The starting design was a 75-residue minibinder against MTBMA_c00490, an uncharacterized protein from Methanothermobacter marburgensis.

Here is the target: MEVFDMKSFLGDEVIVRQSSGYSCGPAALATVLRNLGVHCSEAELAELAGTDESGTTMYGLILAATSKGVSARGVRMEISDLRRNHIAFVRYGDTAHYTVVLSVDDRNITLADPAMGRIRIRRDIFSKIFTGNVLVVEREED

And here is the starting binder: QNYIEVNGELTEEQLENPNLLPIMKKLKKVLKEEHGEKDPEFKAIDVLAYTKDSLIVKVLLFNGKEYIAIFKIKQ

Modelled complex:
């Protein structure tokens, strides 16, 4: 039964859910940092990033990430460039939003979304909301 | 398959620039009020179709139940 096709994109990763309507940036960053082995709370990241009721700037997220010992940079990308743990900047209608890429294939993109959880969405639909701006977070090695 | 039809909940603007947040919020409300789901939380969302007049999503709840919701443009 094709209902079981949802199992094909399910996973066991932890998705940090946003605690407020404006904390999607810190929540997305917490998810990615956890996937990189750096454990910290959304609340700590919100403080470090300067999150307020207007949301979080990408610069603020970069500062929060570097405070936790990882590198971060803003990059413009096409959908084909997106990879696991990229934080995509999207617009849900008029609402600016950060969401975590889990995977991209020929037809779909799977997201760990701070507001809605795990989402699979066709690339052509995602293209309507994707701004092209991506926060790339990488673990530094010594 | 549990089907939910939500007529008149999409505007033409939402079809041009999809805003999943109010759509999924409305789906939670319908699940609570009309389908007996006390605290519906989505484990996964699959956006199945996006047409000229509708948005179709499939959801899996943490309780294991699945629903297909069809949101249609207001006539």
């Amino acid at each position: 039964m094709e209902v079981f096709d949802m199992k094909s994109f399910l996973g066991d990763e932890v998705i940090v859910r946003q605690s407020s309507g404006y904390s999607c940036g810190p929540a997305a960053l917490a998810t990615v940092l956890r996937n990189l082995g750096v454990h910290c709370s959304e609340a700590e990241l919100a403080e470090l990033a300067g999150t307020d009721e207007s949301g979080t700037t990408m610069y603020g997220l970069i500062l929060a990430a570097t405070s936790k010992g990882v590198s971060a940079r803003g990059v413009r990308m096409e959908i084909s460039d997106l990879r696991r743990n990229h934080i995509a900047f999207v617009r849900y209608g008029d609402t600016a939003h950060y969401t975590v890429v889990l995977s991209v294939d020929d037809r779909n993109i799977t997201l760990a979304d701070p507001a809605m959880g795990r989402i699979r969405i066709r690339r052509d639909i995602f293209s309507k909301i994707f701004t092209g701006n991506v926060l790339v977070v990488e673990r530094e090695e010594d | 398959q549990n089907y939910i039809e939500v007529n008149g909940e999409l505007t033409e603007e939402q079809l041009e620039n999809p805003n999943l947040l109010p759509i999924m919020k409305k789906l939670k409300k319908v699940l609570k009020e009309e389908h007996g789901e006390k605290d519906p939380e989505f484990k996964a969302i699959d956006v199945l179709a996006y047409t000229k007049d509708s948005l179709i999503v499939k959801v899996l709840l943490f309780n294991g139940k699945e629903y297909i919701a069809i949101f249609k443009i207001k006539q």

Every structure and outcome I'll describe was computed, and none was measured.

The binder's second strand lay alongside a target strand, its Ile45 and Val47 making backbone hydrogen bonds there, while its Asp46 formed a salt bridge with target Arg120. Its second helix and the preceding loop covered target Tyr92 and Met116, and its third strand rested on target Met6. All mutations were in the binder, each time starting from the best design so far.

## Mutant 1

We begin with p.Leu21Phe and p.Ala49Ser. Leu21, in the second helix, touched target Tyr92 and Met116; Ala49 had no steady partner. Predicted affinity was higher than at the start, and both were kept. Phe21 additionally reached target Thr95, His97 and Ala115, while Ser49 only grazed the target, so the larger ring is the likelier cause.

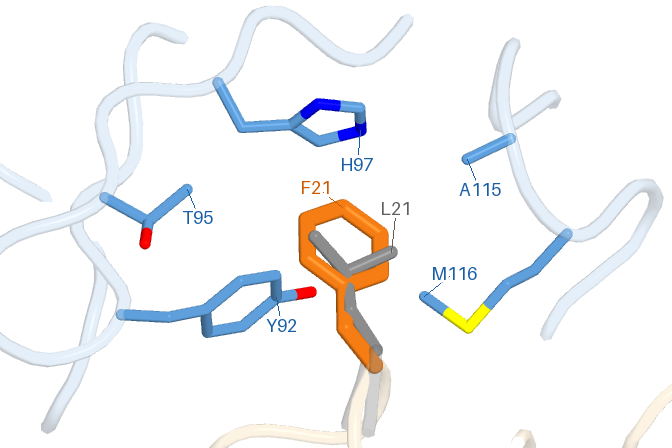
Here is p.Leu21Phe by target Tyr92, His97 and Met116, with the old side chain gray, the new orange and target residues blue. Dashes in these pictures mark polar contacts in a single prediction; only those that persist from model to model count as bonds in the text.

## Mutant 2

Next came p.Leu20Ile and p.Val47Asp, at residues touching target Met116 and Ile121, respectively. This binder was predicted to stick about as well as the best design so far, and was set aside. Ile20 shifted to target Tyr92. Asp47 lost its packing and neared target Glu2, a like charge, but kept its backbone bond, which perhaps mattered more.

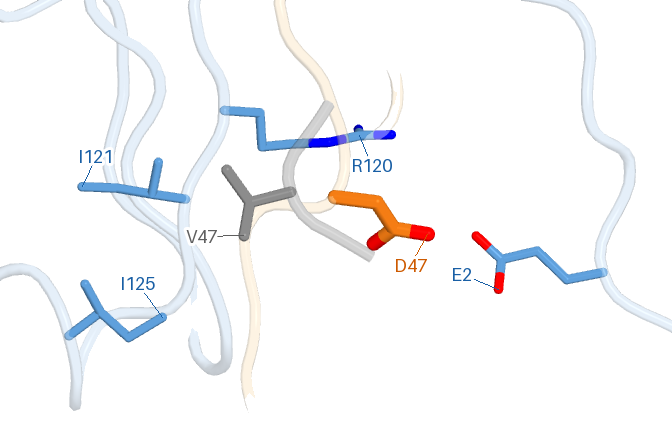
This is p.Val47Asp near target Glu2, Arg120 and Ile121.

## Mutant 3

With p.Ile45Lys and p.Asp46Gln, we changed the strand residues contacting target Met116 and Arg120. The pair was predicted to lower affinity sharply. No reliable pose emerged; plausibly, adding positive charge and removing negative charge suited this arginine-rich strand poorly.

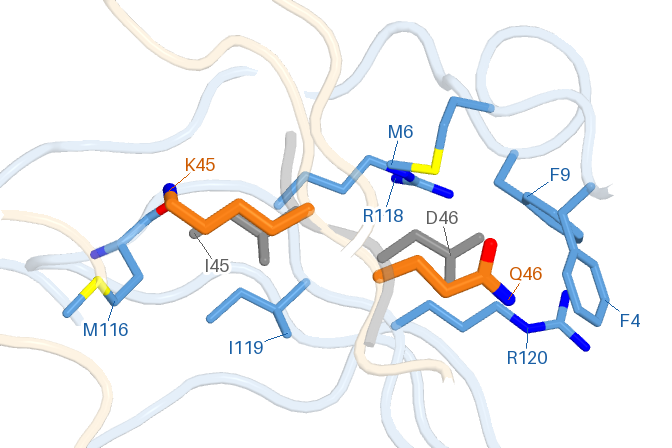
We see p.Ile45Lys and p.Asp46Gln by target Met116, Arg118 and Arg120.

## Mutant 4

The mutation p.Leu48Ile altered a strand residue that just brushed target Arg122. It seemed inconsequential for predicted binding and was dropped. Isoleucine made the same glancing contact.

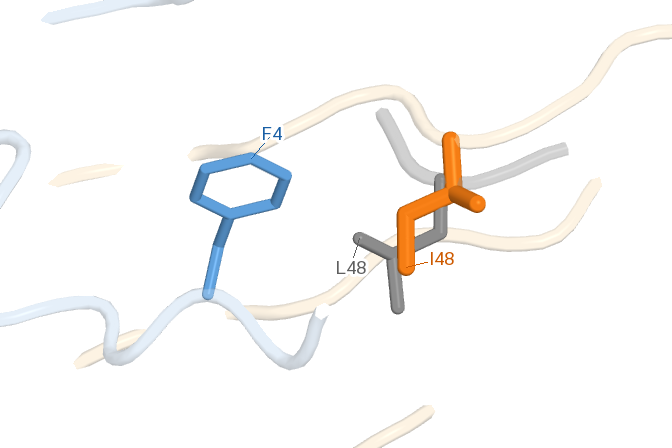
Here p.Leu48Ile appears with target Phe4.

## Mutant 5

Now take p.Phe21Leu and p.Asp46Glu, removing the ring against target Tyr92 and His97 and lengthening the acid paired with target Arg120. Predicted affinity declined slightly. Leu21 lost target Thr95, His97 and Ala115. Glu46 kept the salt bridge and added packing against target Phe4, Met6 and Phe9, possibly offsetting some of that loss.

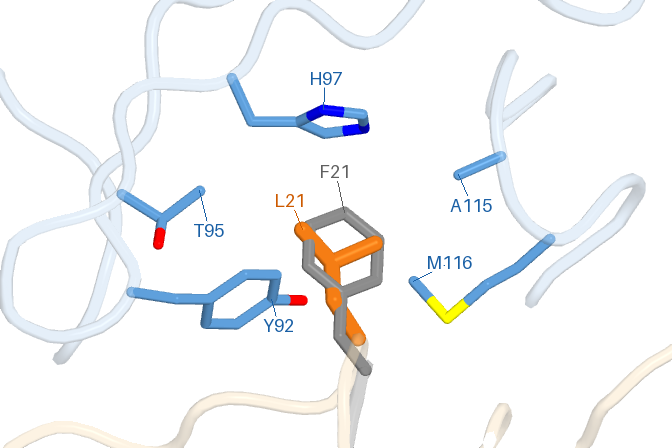
This view shows p.Phe21Leu among target Tyr92, His97 and Met116.

## Mutant 6

On the third strand, p.Lys58Tyr replaced a lysine lying against target Phe4 and Met6. Modelled affinity was slightly higher, and the mutation was carried forward. Tyr58 touched only target Met6, and binder Asp46 regained target Phe9. An uncharged ring may suit this greasy patch better.

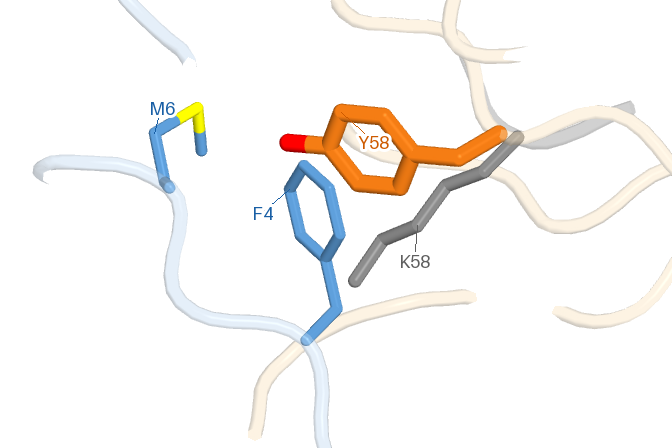
Here is p.Lys58Tyr beside target Phe4 and Met6.

## Mutant 7

Then p.Phe21Ile and p.Asp46Glu revisited the ring on target Tyr92 and the acid on target Arg120. This binder was predicted to stick far worse. It could not be placed confidently, though I suspect that isoleucine, branched near the backbone, could not fill the ring's space.

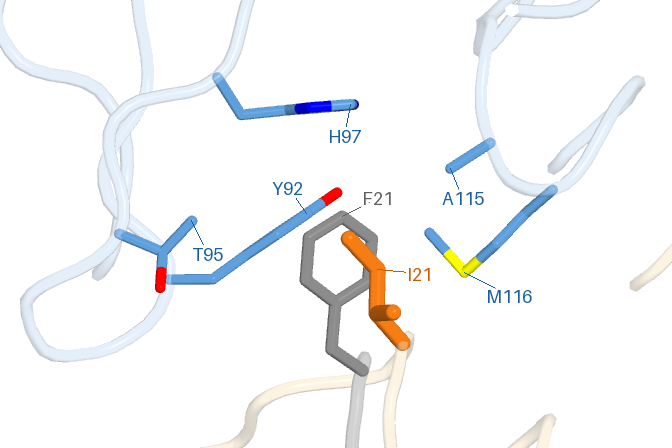
We see p.Phe21Ile with target Tyr92, His97 and Met116.

## Mutant 8

With p.Leu48Val, we shortened a side chain that now grazed target Phe4. The prediction classed it as affinity-preserving, and leucine stayed. Val48 rested against that same phenylalanine, suggesting tolerance for different aliphatic shapes.

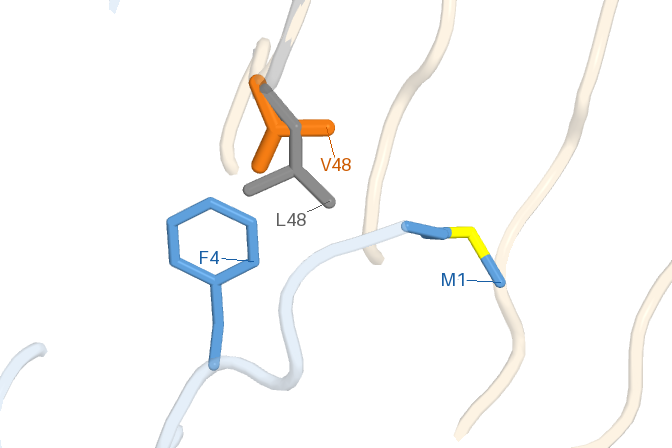
This is p.Leu48Val near target Met1 and Phe4.

## Mutant 9

Consider p.Glu34Lys and p.Tyr58His. Glu34, in the second helix, had no steady target contact; Tyr58 touched target Met6. Together they seemed strongly favorable to predicted binding, and both were kept. His58 contacted target Phe4 as well as Met6, while Lys34 found no partner. The smaller ring may fit better, but we cannot separate that from the charge reversal.

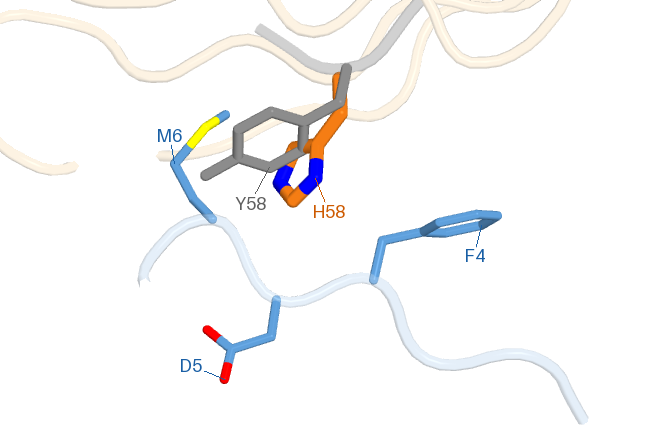
Here p.Tyr58His appears with target Phe4, Asp5 and Met6.

## Mutant 10

Next were p.Glu16Tyr and p.Pro18Trp. Glu16, in the first helix, brushed target Lys128; the loop's Pro18 nestled against target Ile125, Lys128 and Ile129. Predicted affinity probably declined. Tyr16 made no lasting contact, and Trp18 traded target Lys128 for Tyr92. Losing proline may have loosened the loop.

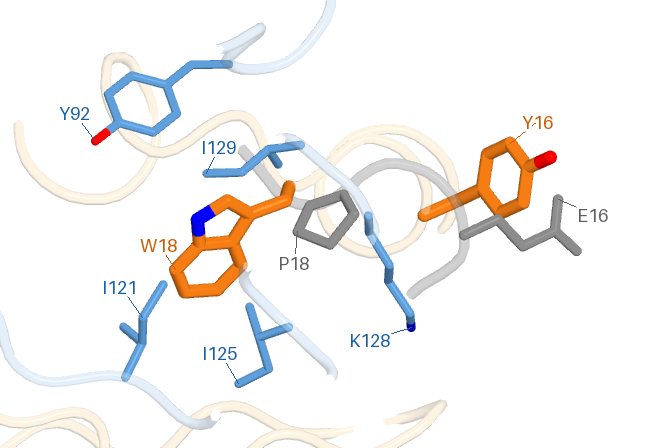
We see p.Pro18Trp and p.Glu16Tyr by target Tyr92, Ile125 and Lys128.

## Mutant 11

The pair p.Asn19Asp and p.Lys26Ile changed a loop residue on target Tyr92 and a helix residue off the interface. Computed affinity was about the same, so neither was retained. Asp19 kept that contact and hydrogen-bonded to the backbone of target Gly93, its similar size presumably easing the swap.

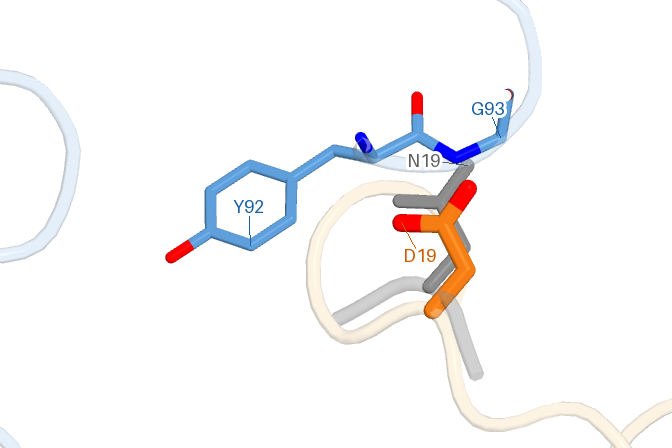
This is p.Asn19Asp beside target Tyr92 and Gly93.

## Mutant 12

With p.Phe21Leu and p.His58Lys, the rings on the target's Tyr92 and Met6 patches reverted to their starting residues. This binder was expected to stick far worse. Leu21 lost target His97 and Ala115, and Lys58 exchanged packing against target Phe4 for a hydrogen bond to its backbone. Either loss could have contributed.

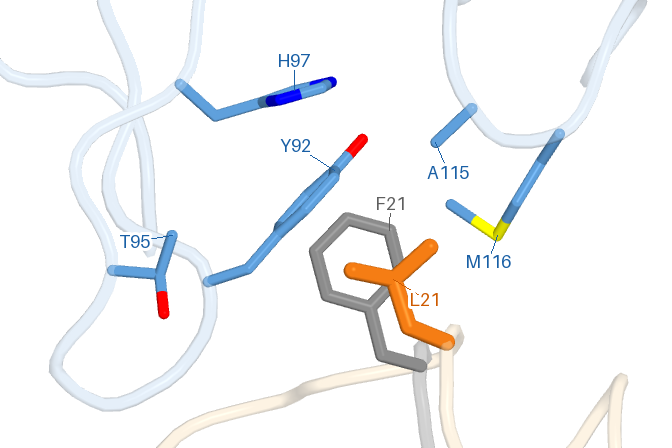
Here is p.Phe21Leu with target Tyr92, His97 and Ala115.

## Mutant 13

Then came p.Leu48Ser and p.Glu66Val. Leu48 by now leaned on target Phe4, and Glu66, in the fourth strand, skimmed target Met6. The prediction marked the pair as affinity-lowering. Val66 packed against target Met6. Ser48 left target Phe4 and hydrogen-bonded to Arg120, against which binder Asp46 no longer packed. Polar bonding perhaps failed to repay the lost packing.

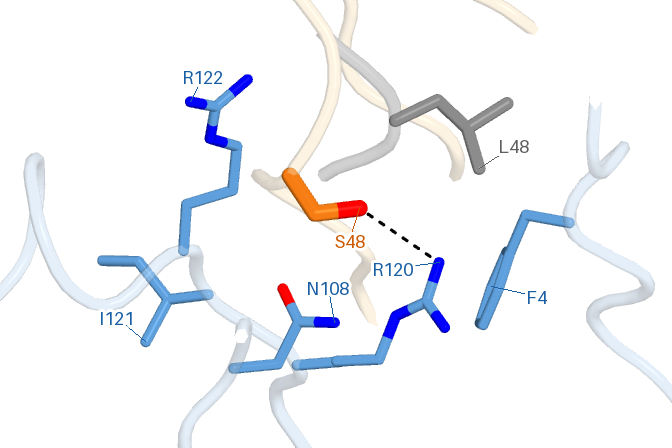
This view shows p.Leu48Ser with target Phe4, Arg120 and Arg122.

## Mutant 14

Now take p.Gln1Leu and p.Phe21Ile. The terminal Gln1 hydrogen-bonded to the backbone of target Phe4, and Phe21 occupied the target's Tyr92 patch. The combination seemed highly unfavorable to predicted binding. No dependable pose resulted, as with the earlier Ile21 mutant, casting suspicion on that shared mutation.

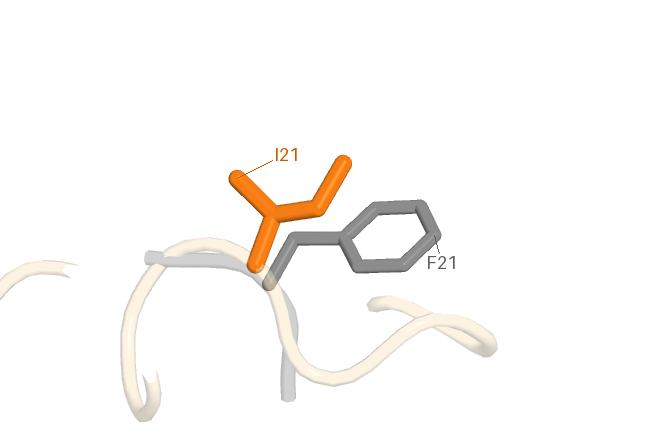
Here is p.Phe21Ile, the old binder laid onto the new pose, with no target residue close enough to draw.

## Mutant 15

The mutations p.Asn19Phe and p.Asp46Glu enlarged residues touching target Tyr92 and Arg120, respectively. Predicted affinity declined steeply. Without a trustworthy pose, contacts cannot tell us why.

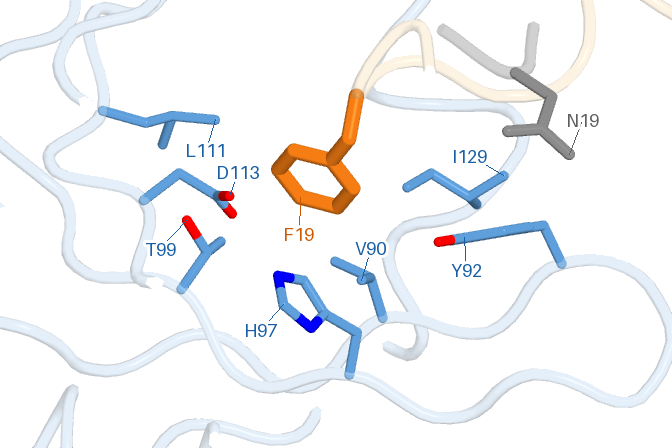
We see p.Asn19Phe by target Val90, Tyr92 and His97, the old binder overlaid on the new pose.

## Mutant 16

Next, p.Glu5Tyr and p.Pro18Leu changed a first-strand residue off the interface and the proline against the target's helix. Modelled affinity was far lower. Tyr5 found no partner, and Leu18 kept only target Ile129, again suggesting that proline's compact, rigid shape mattered.

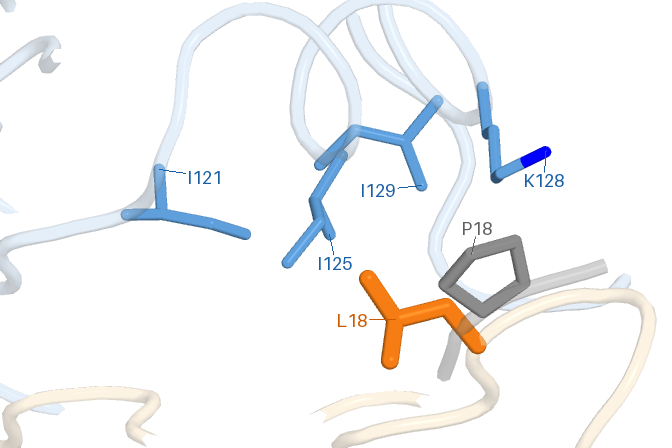
This is p.Pro18Leu near target Ile125, Lys128 and Ile129.

## Mutant 17

In the loops, p.Gly8Glu and p.Asn19Phe replaced a glycine without steady target contacts and the asparagine on target Tyr92. This binder was predicted to stick far worse. Yet Phe19 contacted a broad patch, including target Val90, His97 and Leu111, while binder Leu20 lost target Met116. The ring may have shifted the docking, or losing glycine may have strained its loop.

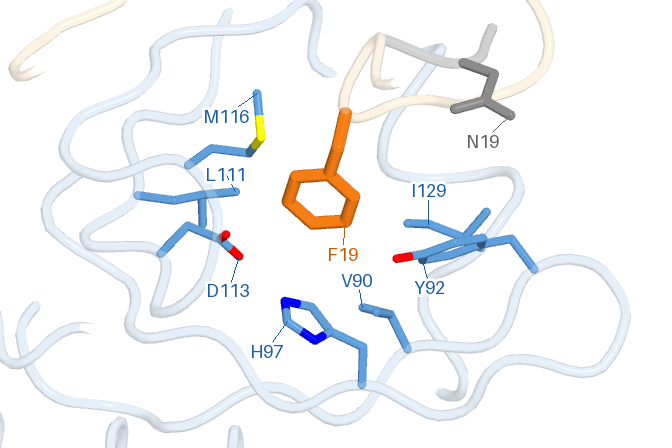
Here p.Asn19Phe sits among target Tyr92, His97 and Leu111, the old binder overlaid on the new pose.

## Mutant 18

Consider p.Lys43Glu and p.Asp46Glu on the second strand. Lys43 shared a backbone bond with target Arg118, and Asp46 contacted target Phe9 and Arg120. The pair was computed to be strongly affinity-lowering. Those interactions survived, and Glu43 gained target Leu10, although binder Ala44 lost target Phe9. The contacts don't explain so large a drop.

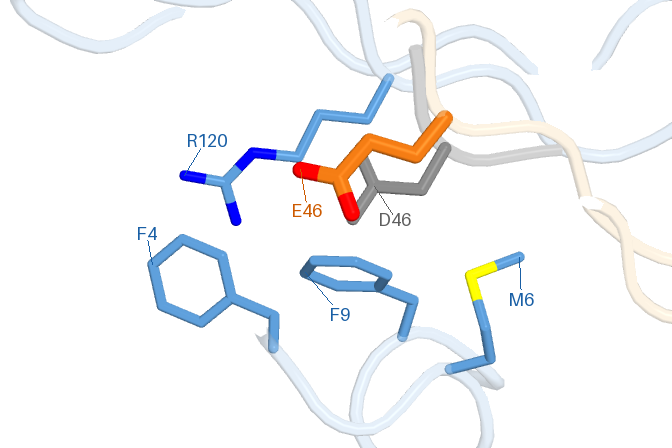
We see p.Asp46Glu with target Phe9 and Arg120.

## What the target wants

The best design overall was mutant 9, carrying p.Leu21Phe, p.Glu34Lys, p.Ala49Ser and p.Lys58His. It was predicted to bind far better than the start, with a moderately confident interface.

Here is its sequence: QNYIEVNGELTEEQLENPNLFPIMKKLKKVLKEKHGEKDPEFKAIDVLSYTKDSLIVHVLLFNGKEYIAIFKIKQ

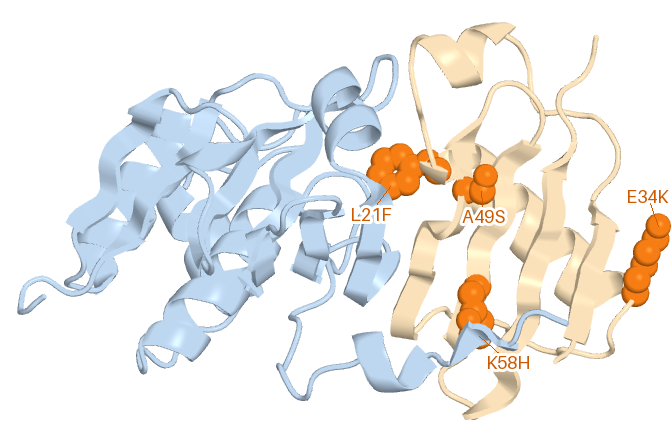
The whole complex shows the target pale blue, the binder pale orange and side chains differing from the start as orange spheres.

So what did the predictions favor? They favored a binder strand, through positions 43, 45 and 47, paired with the backbone of target Arg118 and Arg120, with hydrophobic Ile45 and acidic Asp46 along it. Around that strand they favored rings: binder Phe21 against target Tyr92, His97 and Met116, and binder His58 against target Phe4 and Met6. They also leaned toward proline at binder position 18, a small polar residue at 19 and an aliphatic one at 48.

Most mutations came in pairs, so individual blame remains uncertain. Still, the predictions argue against giving up Phe21 or Pro18, putting phenylalanine at 19, making positions 45 and 46 more positive, or lengthening Asp46 to glutamate.